# Reading a nanobody interface, swap by swap

The surface we are looking at is a mostly helical patch, with methionine, leucine and aromatic side chains in the middle and charged or polar groups around the rim. It belongs to a transposon-transfer assisting protein from Bacillota, and the binder covering it is a nanobody of 125 residues.

Here is the target: MRFTDDEWMLMMLYSPGTRTGLIAELQTMQKSLTGRDRNLRRWTASLLTKLAEMTDAEYGALDLYPDE

And here is the starting nanobody: QVQLVESGGGSVQAGGSLRLSCAASGSTFIILSAGWFRQAPGKEREGVAALRADGSSTYYANSVKGRFTVSLDNAKNTVYLQMNSLKPEDTALYYCAALIRVYDPYLGSTKDLYWGQGTQVTVSA

Folding the sequences together gives this model.
Amino acid sequence: MRFTDDEWMLMMLYSPGTRTGLIAELQTMQKSLTGRDRNLRRWTASLLTKLAEMTDAEYGALDLYPDE
Amino acid sequence: QVQLVESGGGSVQAGGSLRLSCAASGSTFIILSAGWFRQAPGKEREGVAALRADGSSTYYANSVKGRFTVSLDNAKNTVYLQMNSLKPEDTALYYCAALIRVYDPYLGSTKDLYWGQGTQVTVSA
């Protein structure tokens, strides 16, 4: 699974450490976006598709655990 | 519009420290979250550290945990990366990125990711 630099930044910023948790965070962001937020709408949709296609184990290997 | 400008890079021997700064300037805005990426020659850009402006989460790559600290000074709209115990493998071009909400009095606000142009860090053995 490949992610763009923008997608990586979003994952680093919002991952709670689990795949399902990140999906929930991105869905919440998606609801807050307007038509003017074209880049974020595109990147959030792309991320949600990619996260749905991967397993929890594959996500865990990405090392996206926040430190608190 | 908003511009991010990194500074504080340079050359240092292994074991040394550097502090990078990333100053945001421009129209009316707030920083929602920010982070640091780095790219060594011939390699893909990798994430280093990130935070949310509200303090709700902080992230560090495993390779920098315990050595690097990311922080934000909201009054100065500046993101910092304190790099301690530097190693030759930390040599890279370091980029700041931030998710920023920009306000337009006519059109409302928009959110977008902004990237700086990078500052070089070189760590010699």

Numbering runs sequentially along each chain, with no antibody scheme. Every structure and every effect on binding here comes from a computer model, and nothing is measured. Each mutant is built on the running best and compared with it, beginning with the starting design. Swaps are always in the binder.

## 1. R52F

We begin in CDR2, where R52 rests against target Y14, hydrogen-bonds to the backbone of target L13 and Y14, and forms a salt bridge with target E25. With phenylalanine there, predicted affinity falls sharply. The model cannot place this mutant reliably. A plain ring offers none of those polar interactions, which may be why.

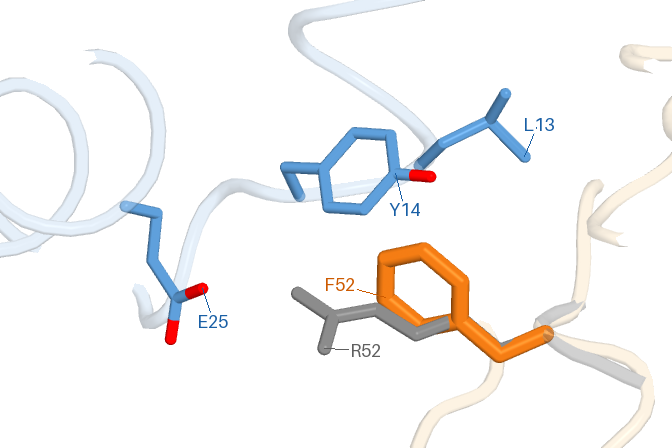
R52F is overlaid on the earlier pose near L13, Y14 and E25, with the old side chain gray, the new one orange and target residues blue. These views use one predicted model apiece and draw its polar contacts as dashes; only those that persist from model to model count as bonds in the text.

## 2. L99N

Over in CDR3, L99 nestles against target Y14 and L40. Put in asparagine, and computed binding goes far down, with no dependable pose. The size is similar, so the likely trouble is a polar amide in greasy surroundings.

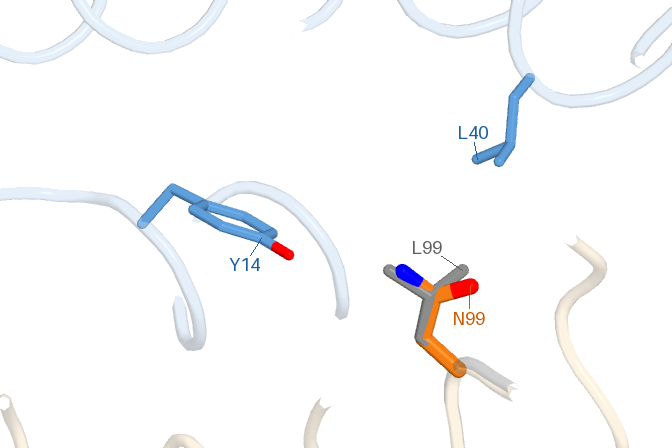
L99N is overlaid on the earlier pose beside target Y14 and L40.

## 3. R52Y

Now tyrosine replaces the arginine that reaches target L13, Y14 and E25. Predicted binding is greatly reduced, and the placement is uncertain. A hydroxyl on a stiff ring apparently cannot stand in for arginine's flexible chain and charged tip.

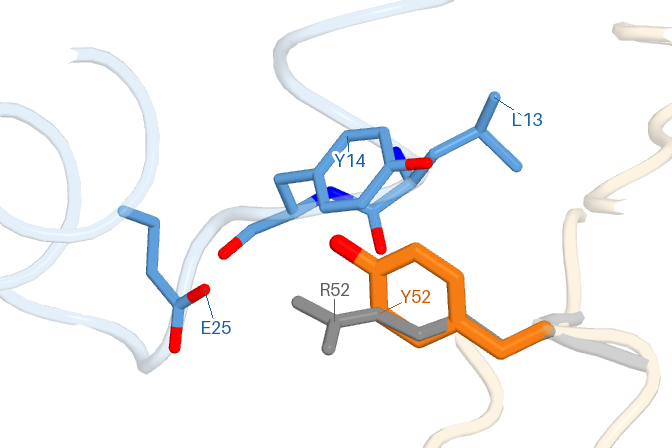
R52Y is overlaid on the earlier pose near target L13, Y14 and E25.

## 4. L99F

This swap keeps a hydrophobic group against target Y14 and L40, but makes it aromatic. Predicted affinity falls a long way, and no trustworthy complex emerges. Being greasy seems insufficient here; shape probably matters too.

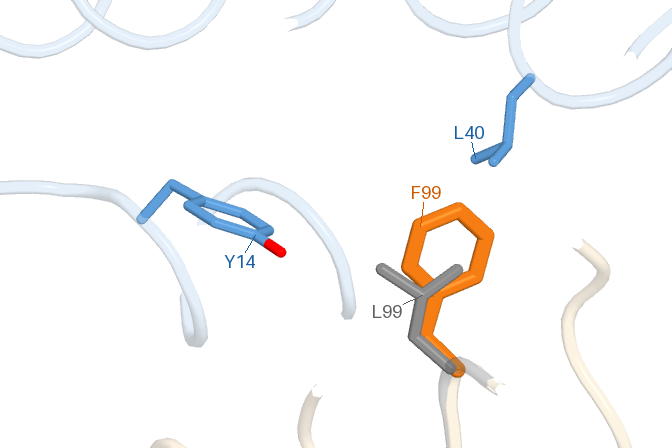
L99F is overlaid on the earlier pose next to target Y14 and L40.

## 5. L113F

Further along CDR3, L113 lies against target D6, M9 and W43. With phenylalanine, computed binding goes down steeply. We have no reliable pose to inspect, but the ring may be too broad for the space between these helical residues.

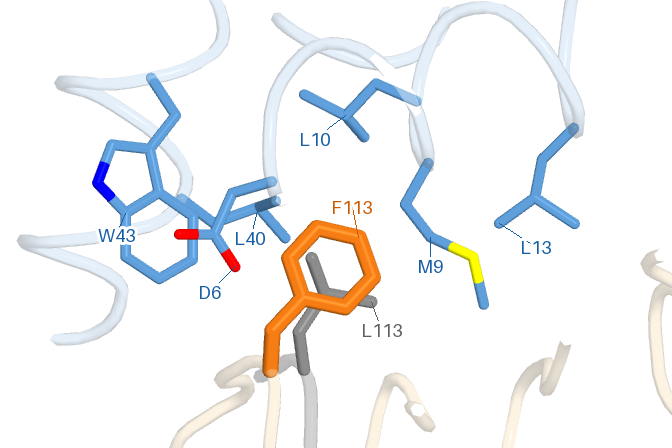
L113F is shown among target D6, M9, L10, L13, L40 and W43.

## 6. L99W

Next, the leucine touching target Y14 and L40 becomes tryptophan, the largest side chain. Predicted binding is severely reduced, and the model finds no convincing arrangement. Taken with phenylalanine, this suggests a snug site with little spare room.

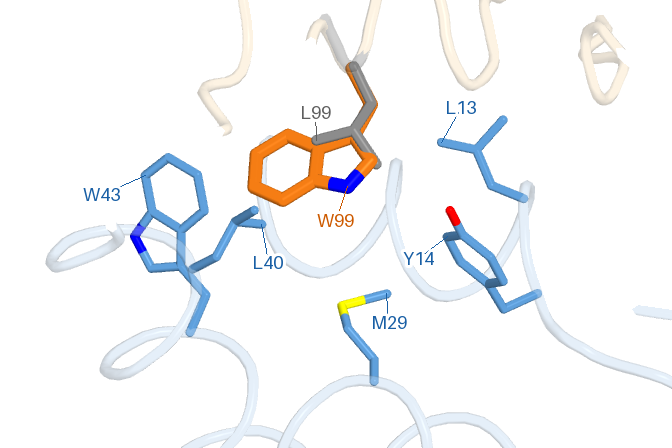
L99W is overlaid on the earlier pose amid target L13, Y14, M29, L40 and W43.

## 7. L51F/R52A/L99S

Binder L51 only grazes target L13, while R52 engages target L13, Y14 and E25, and L99 meets target Y14 and L40. Predicted affinity falls heavily, leaving the pose unresolved. Trimming two well-connected side chains is a plausible cause, though we cannot separate the swaps.

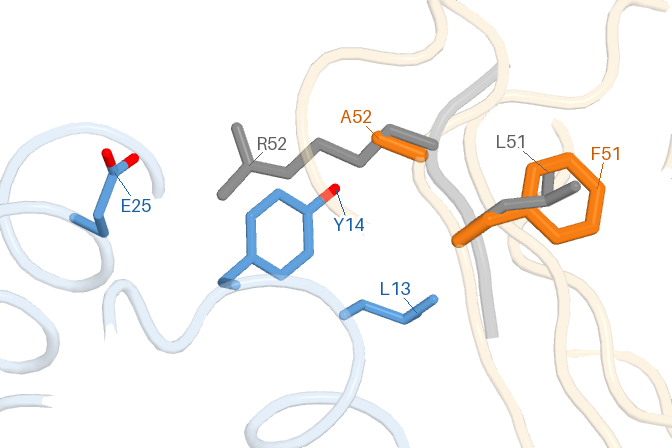
R52A and L51F are overlaid on the earlier pose near target L13, Y14 and E25.

## 8. S33R/G35P/L99G

In CDR1, S33 sits against target L13 and G35 brushes target M9; they change along with L99, the partner of target Y14 and L40. Computed binding goes far down, without a credible pose. Arginine could crowd the interface, proline could distort the backbone, and glycine could leave a cavity.

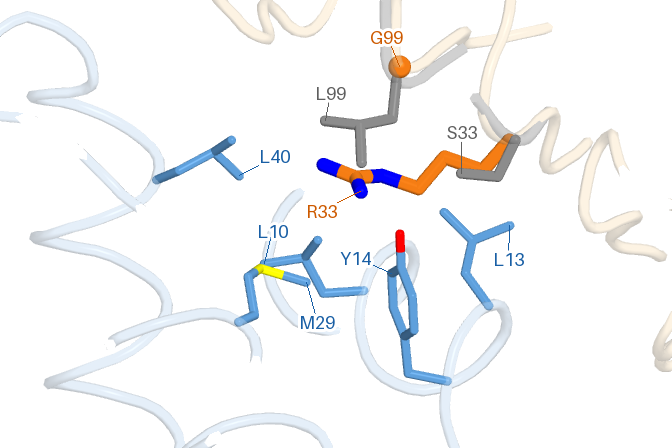
S33R and L99G are overlaid on the earlier pose with target L10, L13, Y14, M29 and L40.

## 9. S33Y

Here the small serine against target L13 becomes tyrosine. Predicted binding is reduced. The ring touches both target L13 and Y14, and binder K111 gains contact with target L40, but binder R52 no longer rests on Y14. Added bulk seems to displace a useful neighbor.

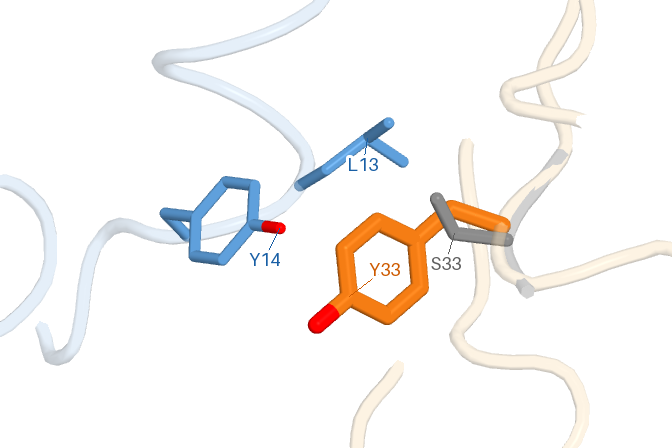
S33Y is shown beside target L13 and Y14.

## 10. L107M

In CDR3, L107 leans on target R36 and hydrogen-bonds to it through the binder backbone. With methionine, predicted binding is essentially unchanged. Both contacts survive, as you might expect when a backbone bond is involved and the side chains are alike. We keep the starting design.

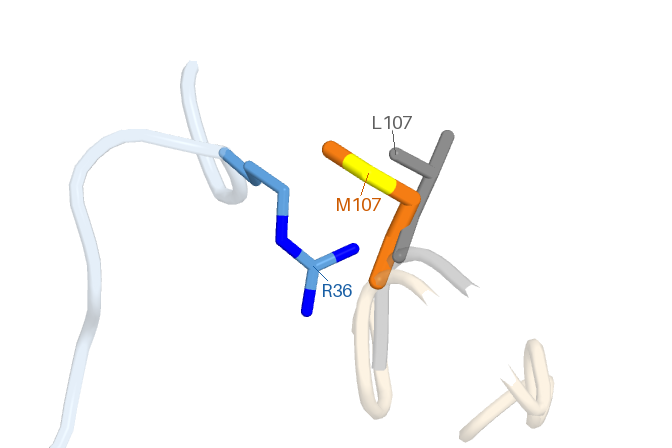
L107M is shown next to target R36.

## 11. A97Y/T110K/D112Y

These swaps are all in CDR3: A97 contacts target M9, T110 contacts target R36, and D112 touches and hydrogen-bonds to target N39. Predicted affinity falls drastically, and the binder's position is in doubt. Bulky rings, or a lysine repelled by R36, could be responsible.

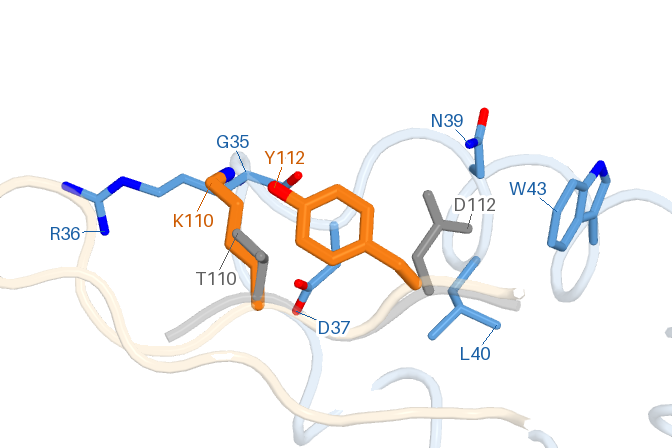
D112Y and T110K are overlaid on the earlier pose near target R36, D37, N39 and W43.

## 12. K111T

Binder K111 hydrogen-bonds to target S32 and, through its backbone, to target D37. Swap in threonine, and predicted affinity rises. The S32 bond goes, the D37 bond stays, and T111 settles against target L40. A short, branched side chain seems to suit this hydrophobic edge. This mutant becomes the running best.

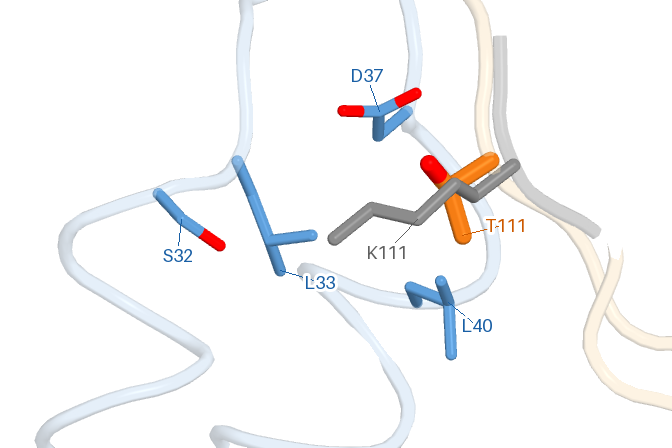
K111T is shown with target S32, L33, D37 and L40.

## 13. S33G/L107S/T110P

In the running best, S33 touches target L13 and hydrogen-bonds to target Y14, L107 has its backbone bond to target R36, and T110 skims target R36 and D37. Predicted binding is greatly improved.

G33 and S107 make only glancing contacts, while P110 lies against R36. Elsewhere, binder R52 and L99 close onto target L13, and binder L113 reaches target L10. Glycine may make room for closer seating, and proline may steady CDR3, but no swap can claim sole credit. All three join K111T in the running best.

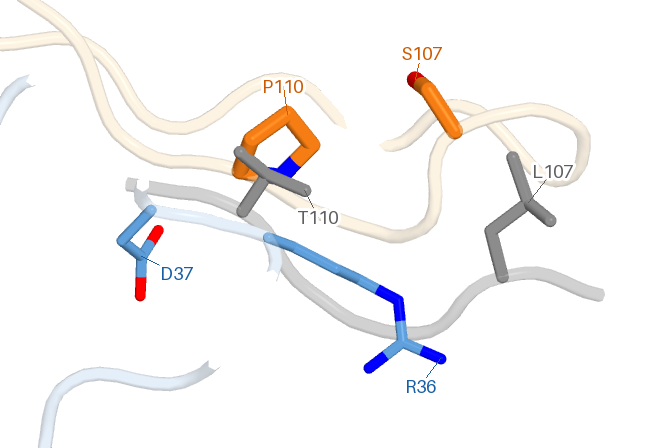
T110P and L107S are shown near target R36 and D37.

## 14. S109G

This CDR3 serine has no lasting contact with the target. With glycine, predicted binding is about unchanged. G109 makes none either, although binder D104 gains a salt bridge and binder S107 a hydrogen bond, both to target R36. Exposed polar contacts may add little because water competes for them. The swap is not kept.

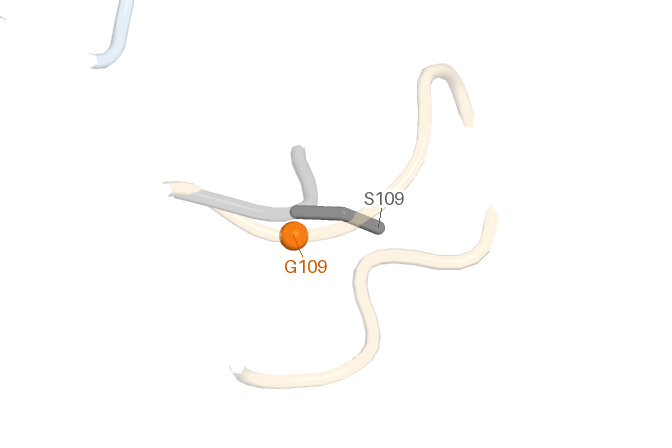
S109G is shown with no target residue close enough to draw.

## 15. G33N

The glycine that just brushes target L13 now becomes asparagine. Computed binding goes down sharply. N33 touches L13 and hydrogen-bonds to its backbone, yet binder R52 and L99 lose L13, and binder L113 loses target L10. Those are the very contacts gained in mutant 13, which suggests that a side chain here props the surfaces apart.

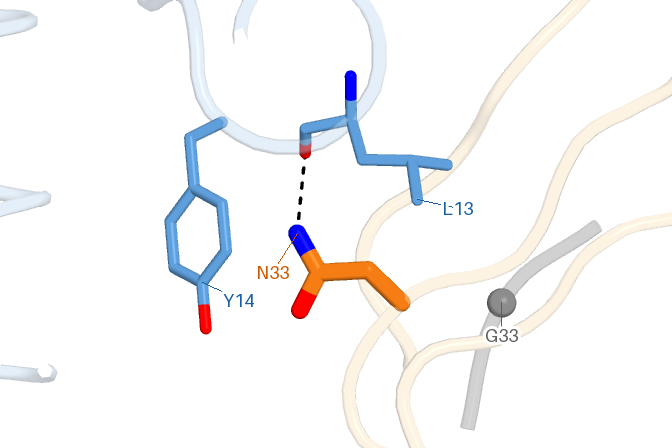
G33N is shown beside target L13 and Y14.

## 16. R52Y/T58P/Y59H

In CDR2, R52 now lies on target L13 and Y14, and T58 pairs backbone to backbone with target D67. Y59 covers target M12 and L64 and hydrogen-bonds to the backbone of target D63. Predicted affinity falls steeply.

Y52 keeps only Y14, P58 merely grazes target P66, and binder Y60 loses D67. H59 turns to target Y65, P66 and the S15 backbone. Proline lacks an amide hydrogen, which may break the pairing, but R52Y was already costly alone.

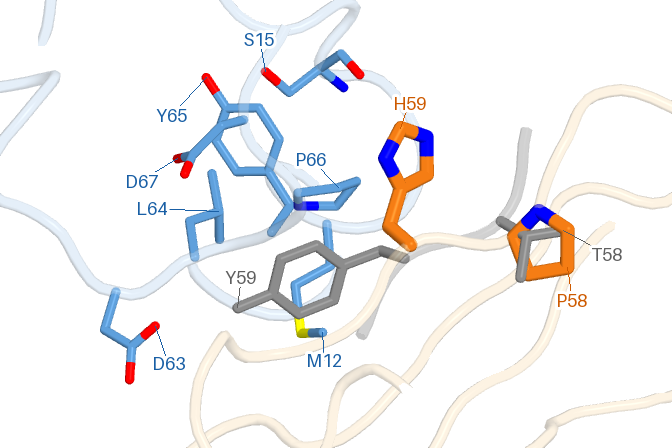
Y59H and T58P are shown with target M12, S15 and the stretch from D63 to D67.

## 17. A34L/S56K/D112N

Binder A34 lightly touches target M9 and L13, S56 skims target E68, and D112 rests on target N39 with a hydrogen bond. Predicted binding is reduced. L34 remains marginal, K56 finds no steady partner, and N112 keeps the bond without the packing. Binder N62 gains a hydrogen bond to target D63. These modest shifts do not identify a cause.

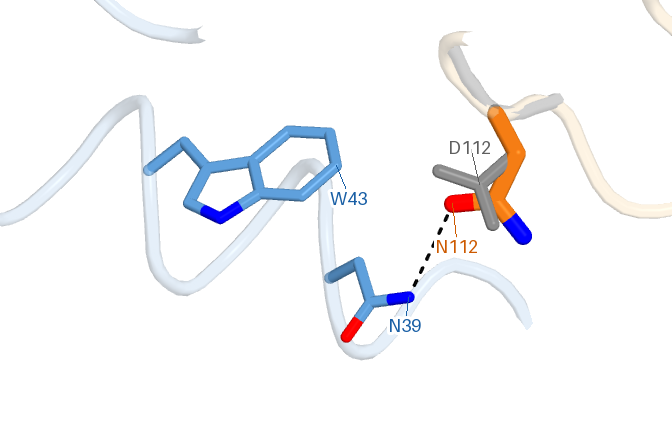
D112N is shown near target N39 and W43.

## 18. R52I/S56K/A97M

Here we change R52 on target L13 and Y14, S56 at the fringe of target E68, and A97 on target M9. Computed binding goes down. I52 retains both partners, and K56 has no stable contact. M97 touches M9 and adds target D6, but binder W115 loses M9. Methionine may crowd the tryptophan, though the lost arginine could matter as well.

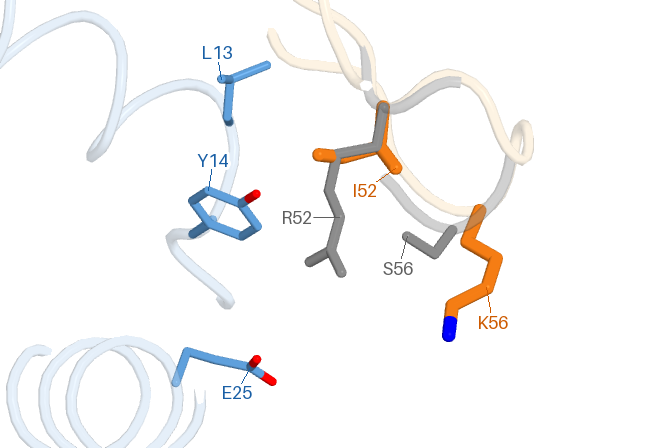
R52I and S56K are shown with target L13, Y14 and E25.

## 19. A50K/S56H/L99E

Binder A50 meets target M12, S56 brushes target E68, and L99 fits against target L13, Y14 and L40. Predicted binding is strongly reduced, and the pose shifts.

K50 reaches L13 and the target S15 backbone, H56 has no steady contact, and E99 keeps only Y14, now with a hydrogen bond. Binder framework residues 45 to 47 find new contacts, but binder R52 loses L13, T58 loses target D67 and Y59 loses M12. Pushing charges into a hydrophobic patch probably forces the rearrangement.

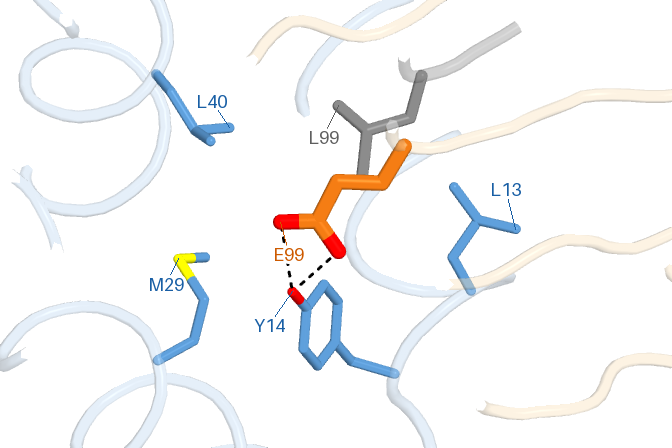
L99E is shown among target L13, Y14, M29 and L40.

## What this target wants

The best design overall is mutant 13, carrying S33G/L107S/T110P/K111T. Its predicted binding is greatly improved over the start, and the model places it with confidence.

Its sequence is: QVQLVESGGGSVQAGGSLRLSCAASGSTFIILGAGWFRQAPGKEREGVAALRADGSSTYYANSVKGRFTVSLDNAKNTVYLQMNSLKPEDTALYYCAALIRVYDPYSGSPTDLYWGQGTQVTVSA

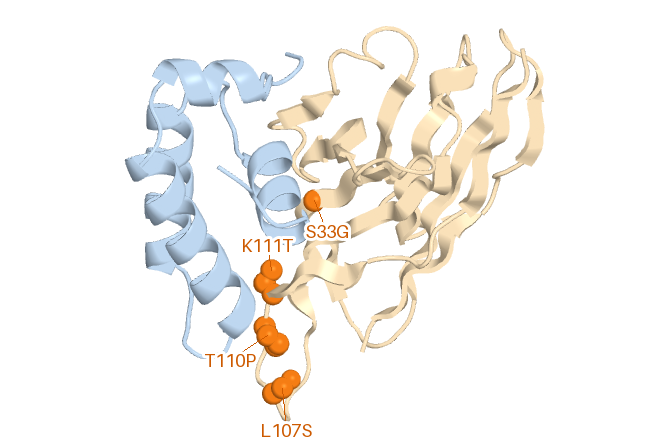
The whole final complex is shown with the target pale blue, the binder pale orange and the side chains changed from the start as orange spheres.

The predictions favor a close hydrophobic fit. Binder L99 serves target L13, Y14 and L40, and binder L113 serves target D6, M9, L10 and W43; leucine beats every alternative tried at both. Arginine is preferred at 52, against target L13 and Y14, although its salt bridge is absent from the final model. Glycine is favored at 33, apparently for the room it leaves, and threonine at 111, against target L40. P110 on target R36 belongs to the favored combination but is never tested alone.

Around these, binder F37, A50, Y59, A97 and W115 cover target W8, M9 and M12. At the rim, binder E44 and R45 pair with the opposite charges of target R2 and D5, T58 bonds to the target D67 backbone, and D112 bonds to target N39. These supporting positions are either untested or changed only in groups, so their individual needs are less certain. Binder positions 107 and 109 tolerate the single swaps tried.

Finally, the predictions argue against aromatic rings at binder positions 33, 52, 99 and 113, against polar or charged groups at 99, and against any new contact that pushes neighboring side chains off target L13 and Y14.